# Design review: a nanobody against a cupin protein

The target was a mannose-6-phosphate isomerase-like protein of the cupin superfamily, from Pseudomonadota.

Target sequence: MKASLSELLARIPGAPSPQSPAAERFAQGFSHGSMSVGLYAPAGSDLQQPHRRDELYIIQAGAGELVIAEVRHAFVAGDVFFVGSGVEHRFENFSADFSTWVIFWGPAGGESQT

Starting nanobody (VHH) sequence: QVQLVESGGGLVQPGGSLRLSCAASGFTFSDHYMTWVRQAPGKGPEWIATIDGKGTAFYDDSTKGRFTISRDNAKNTLYLQMTSLKPEDTALYYCAKLLFSLESENLEKIDYRGPGTQVTVSS

The site on the target combined strand residues, including F26, Y40, Y57, R90, V102 and F104, with loops spanning P16 to E24 and G44 to R53. Residues are numbered sequentially along each chain, not by an antibody scheme. All structures and binding effects described here were predicted by computation, and none was measured.

## CDR3 and CDR1 at the target's arginines

The first mutant, E103D, shortened a CDR3 glutamate that lay against target H51, R52, R53 and F104 and formed salt bridges with both arginines. Relative to the starting design, it was predicted to be an equivalent binder. The aspartate lost H51 and R52 but kept F104 and the R53 salt bridge, which may have been enough. The starting sequence remained the working design.

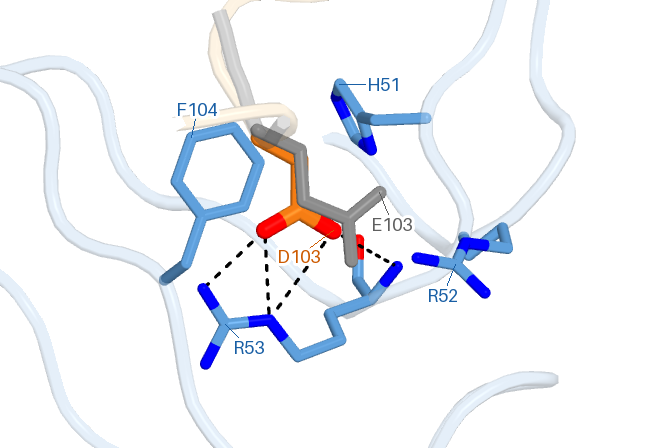
E103D beside target H51, R52, R53 and F104, with the old side chain in gray, the new one in orange and target residues in blue. Here and below, any dashes link polar atoms that lie close in one sampled model; the discussion ignores those that don't recur across predictions.

In CDR1, D31V replaced an aspartate that met target R90 through a salt bridge and a backbone hydrogen bond. Of the two, the working design was the better predicted binder. The mutant could not be placed reliably on the target, so it was unclear whether losing the acid or gaining valine was responsible.

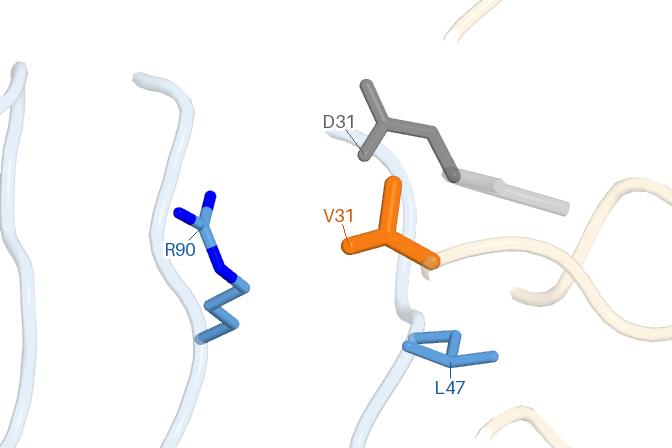
D31V with target L47 and R90.

D31R reversed the charge of the same aspartate, the partner of target R90. With this substitution the target was expected to be held more tightly, and it entered the working design. The arginine only grazed target L47 and Q49. Elsewhere, binder F100 gained contact with target L47, while binder Y33 lost its hydrogen bond to target S45 and binder L102 lost target Y57. These shifts did not clearly explain the gain, but the R90 salt bridge appeared dispensable.

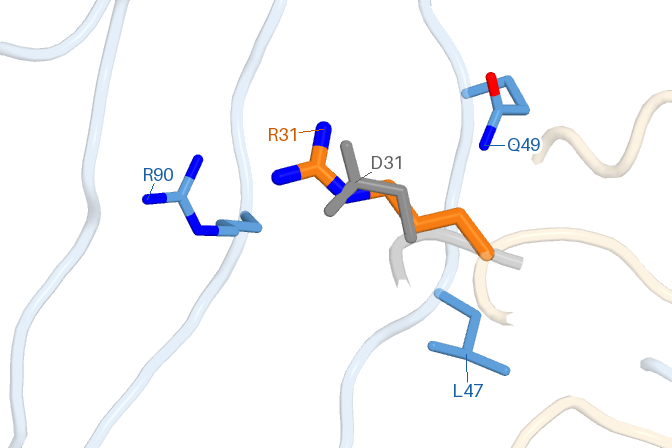
D31R with target L47, Q49 and R90.

## CDR2 along the target's loops

K54D reversed the charge of a CDR2 lysine that only brushed target G44 and S45. Relative to the working design, it gave an equivalent predicted binder and was not kept. The aspartate touched the same residues just as lightly, suggesting that neither side chain contributed much in this pose.

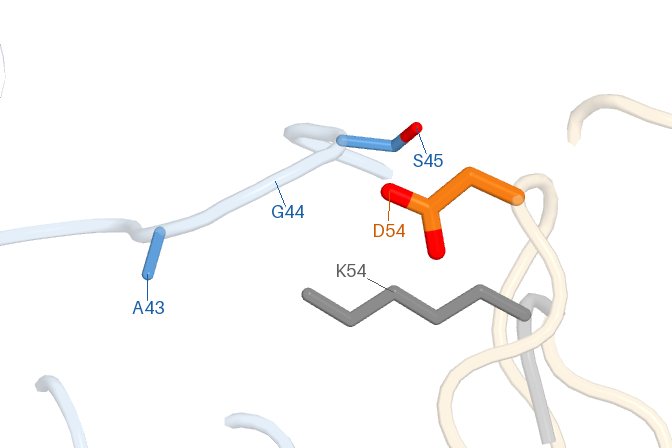
K54D with target A43, G44 and S45.

Y59I replaced a CDR2 tyrosine at the fringe of target P18. Between this mutant and the working design, the prediction favored neither, and Y59 stayed. Isoleucine was equally peripheral, so the ring probably added little to the interface.

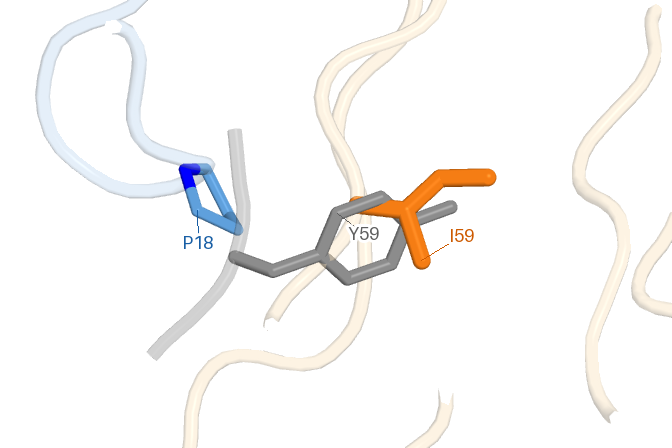
Y59I with target P18.

## CDR3 on the hydrophobic strands and adjoining loops

L102Y enlarged a CDR3 leucine nestled among target F26, Y40, V102 and F104. With tyrosine there, the target was expected to be held far more weakly. No dependable pose emerged, but a rigid ring with a polar tip may have been too much for a hydrophobic space that suited leucine.

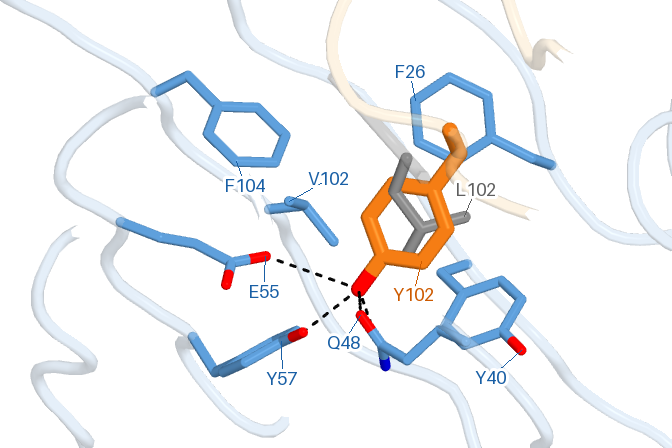
L102Y among target F26, Y40, Y57, V102 and F104.

F100T removed a CDR3 ring that rested against target A22, L47 and Q48, at a position whose backbone hydrogen-bonded to that of target Q49. Relative to the working design, it made a far poorer predicted binder. Its placement was uncertain, though a small, branched threonine presumably could not cover the same surface.

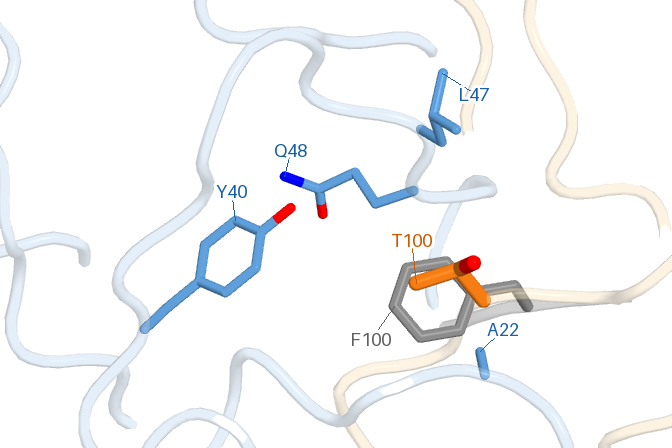
F100T with target A22, Y40, L47 and Q48.

F100Q put a longer polar side chain in place of that ring, beside target A22, L47 and Q48. Of the two designs, the working one was predicted to bind far better. Again the model gave no trustworthy geometry. Extra reach apparently did not make up for a flat, nonpolar face, and F100 was retained.

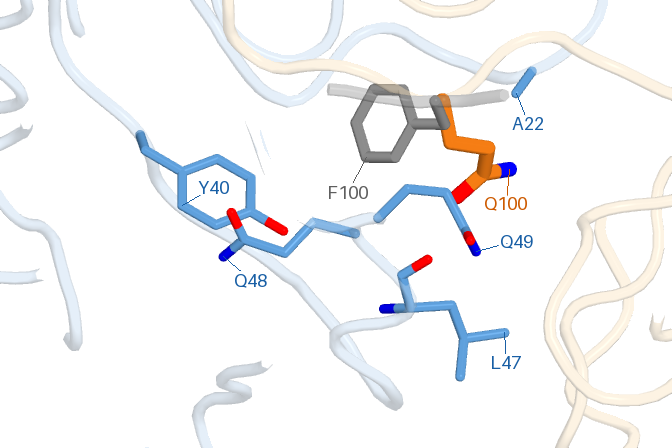
F100Q with target A22, Y40, L47, Q48 and Q49.

L102V shortened the leucine that contacted target F26, Y40, V102 and F104. The target was expected to be held more weakly, so L102 also stayed. The mutant's contacts could not be assigned, but valine probably fell short of the strand surface. Together with L102Y, this suggested that size and shape mattered as well as hydrophobicity.

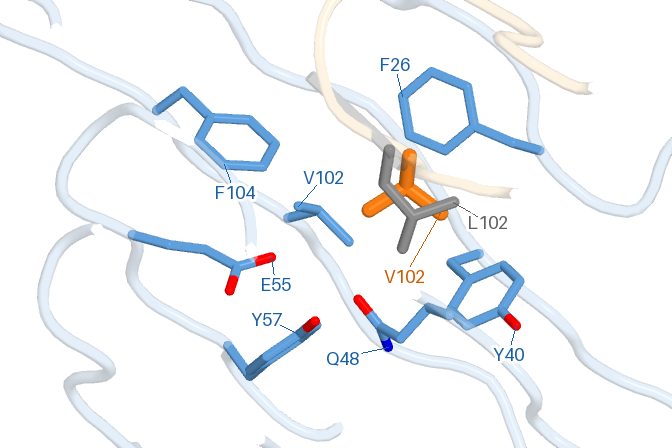
L102V among target F26, Y40, Y57, V102 and F104.

## The target's proline-rich loop and the R90 edge

E108F changed a CDR3 glutamate that had lain along target S20, P21 and A22 in the starting model but had no stable contact in the working design. The substitution made a better predicted binder and was carried forward alongside D31R. The phenylalanine covered those same loop residues, plausibly because aromatic rings sit well against proline. Neighboring contacts also rearranged: binder W47 traded target Q19 for P16 and P21, binder T50 moved its hydrogen bond from the backbone of target P18 to that of P21, and binder Y33 lost P21.

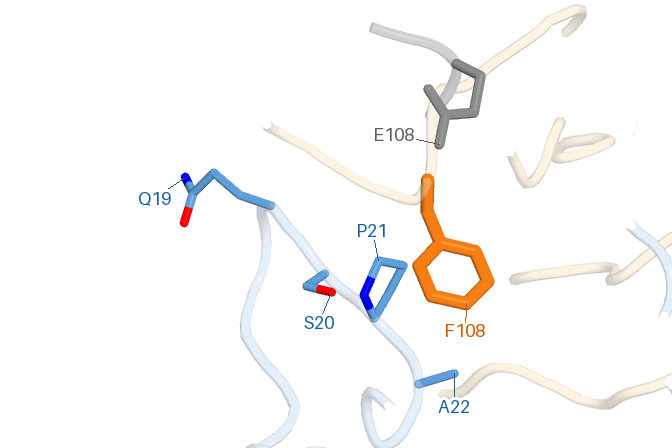
E108F with target Q19, S20, P21 and A22, the old binder superimposed on the new pose.

R31F replaced the CDR1 arginine, which now sat near the like charge of target R90. Neither the mutant nor the working design was the better predicted binder, and R31 was kept. The ring leaned against R90, so the likely repulsion was either minor or offset by something the contacts did not reveal.

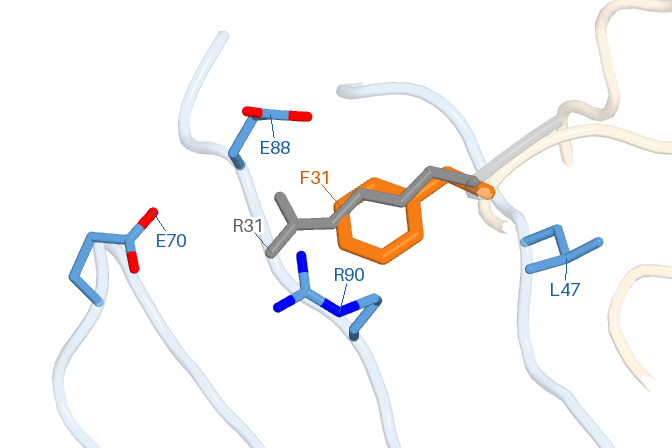
R31F with target L47, E70, E88 and R90.

F108V reduced the binder side chain covering target S20, P21 and A22. With valine, the hold on the target was computed to be weaker, and F108 stayed. Valine reached only P21. Although binder L102 regained target Y57, broad coverage of the loop seemed to matter more.

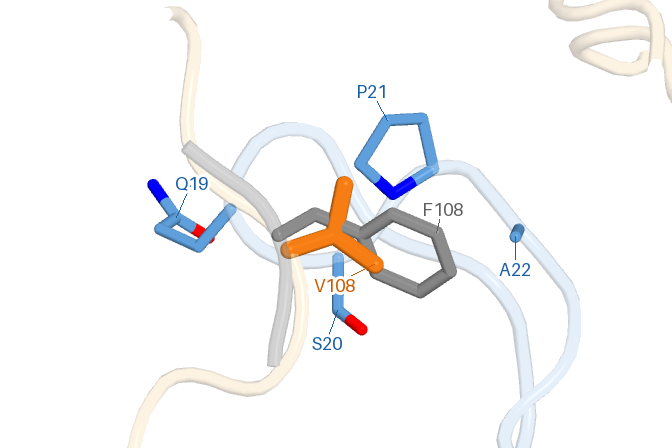
F108V with target Q19, S20, P21 and A22.

## Along the target loop from G44 to R53

E103R reversed the charge of the CDR3 glutamate, which touched target H51 and F104, hydrogen-bonded to the backbones of R52 and R53, and formed a salt bridge with R53. Relative to the working design, it made a poorer predicted binder and was dropped. The arginine kept F104 but brought a positive charge near R53. Lost polar bonds and repulsion probably outweighed new contacts from binder K54 to target S45 and from binder L102 to target H51.

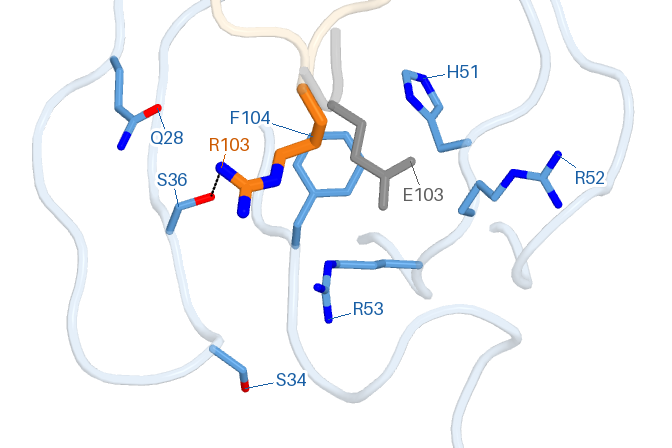
E103R with target H51, R52, R53 and F104.

K54D was tried again, now with F108 present and the lysine still only skimming target G44 and S45. Of the two, the mutant was by far the better predicted binder, and it became the working design. This time the aspartate hydrogen-bonded to both the side chain and backbone of S45, a natural pairing for a short carboxylate. Binder R31 also gained a hydrogen bond to the backbone of target D46 and contact with L47, while binder L102 reached target Q48. Only E108F separated the two backgrounds, so it may have shifted the pose enough for D54 to engage.

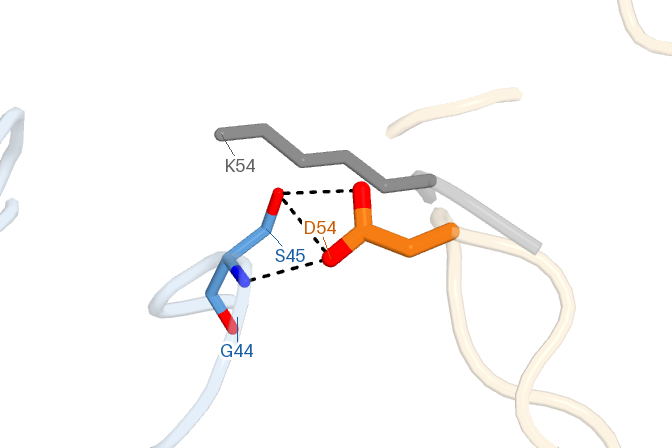
K54D with target G44 and S45.

E103T put a short, neutral residue in place of the glutamate, which now made salt bridges and hydrogen bonds with both target R52 and R53. Had it been adopted, the predicted hold on the target would have been far weaker. Threonine kept only a glancing contact with target F104, and binder R31 lost target D46 and L47. Removing the acid likely loosened the grip along much of this loop.

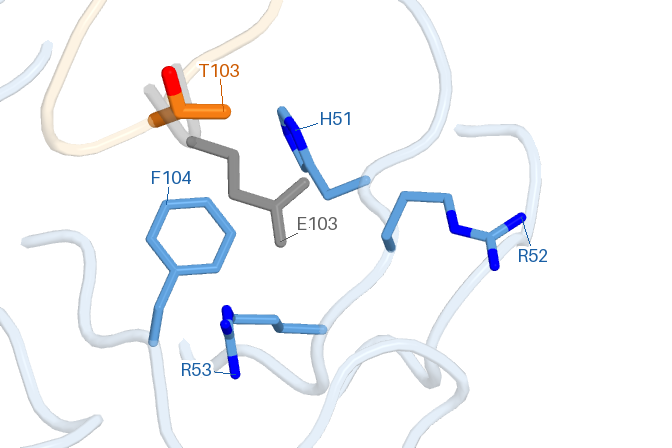
E103T with target H51, R52, R53 and F104.

F100N exchanged the CDR3 ring, now against target Y40, L47 and Q48, for a small amide. Relative to the working design, it made a far poorer predicted binder and was set aside. Like the other polar replacements here, it yielded no reliable pose, consistent with a need for nonpolar bulk.

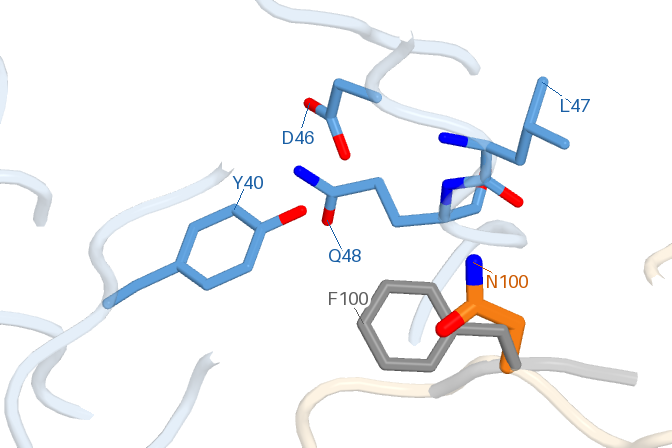
F100N with target Y40, D46, L47 and Q48.

H32W enlarged a CDR1 histidine that scarcely reached target L47 and Q49. The prediction did not separate the mutant from the working design, so H32 stayed. Tryptophan settled against Q49 and binder L98 gained target P21, but binder R31 lost target D46 and L47. The gains and losses may have cancelled.

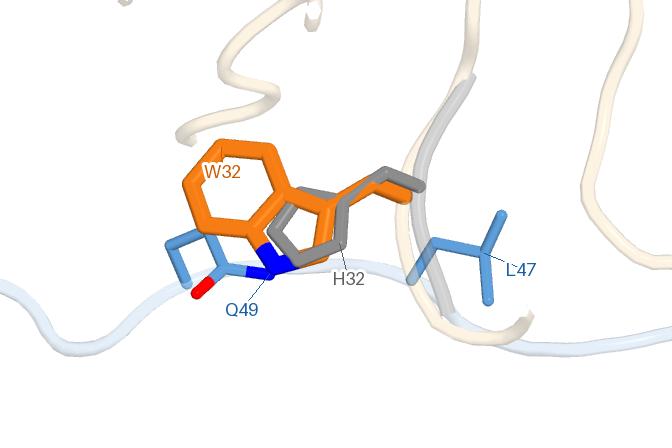
H32W with target L47 and Q49.

## The whole interface

The best design of the series was D31R/K54D/E108F. It was predicted to bind far better than the starting nanobody, and its interface was modelled with confidence.

Final sequence: QVQLVESGGGLVQPGGSLRLSCAASGFTFSRHYMTWVRQAPGKGPEWIATIDGDGTAFYDDSTKGRFTISRDNAKNTLYLQMTSLKPEDTALYYCAKLLFSLESENLFKIDYRGPGTQVTVSS

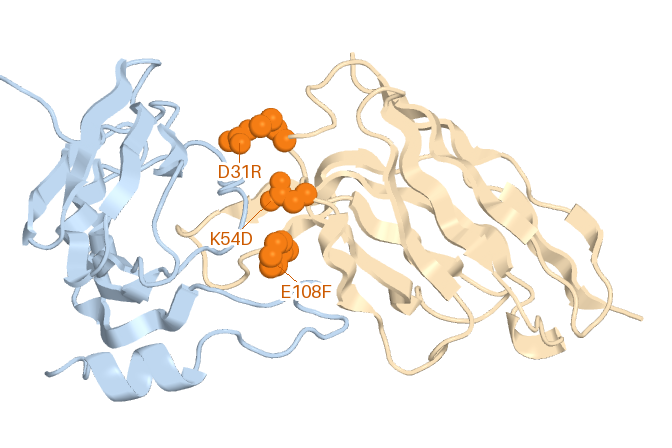
The final complex, with the target in pale blue, the binder in pale orange and the D31R/K54D/E108F side chains as orange spheres.

The predictions favored an interface carried by CDR3. They preferred phenylalanine at binder position 100 against target Y40, L47 and Q48, leucine at 102 on the hydrophobic strands, and an aromatic ring at 108 across target S20 to A22. Position 103 did best with an acid facing the target's R52 and R53, and aspartate matched glutamate in the starting background. In CDR2, aspartate at 54 was strongly favored beside target S45, but only once F108 was present.

In CDR1, arginine at 31 outranked aspartate and phenylalanine did about as well as arginine, so a salt bridge to target R90 appeared unnecessary. The single substitutions tried at binder positions 32 and 59 made little difference. The predictions disfavored polar replacements at 100, tyrosine or valine at 102, arginine or threonine at 103, and valine at 31 or 108.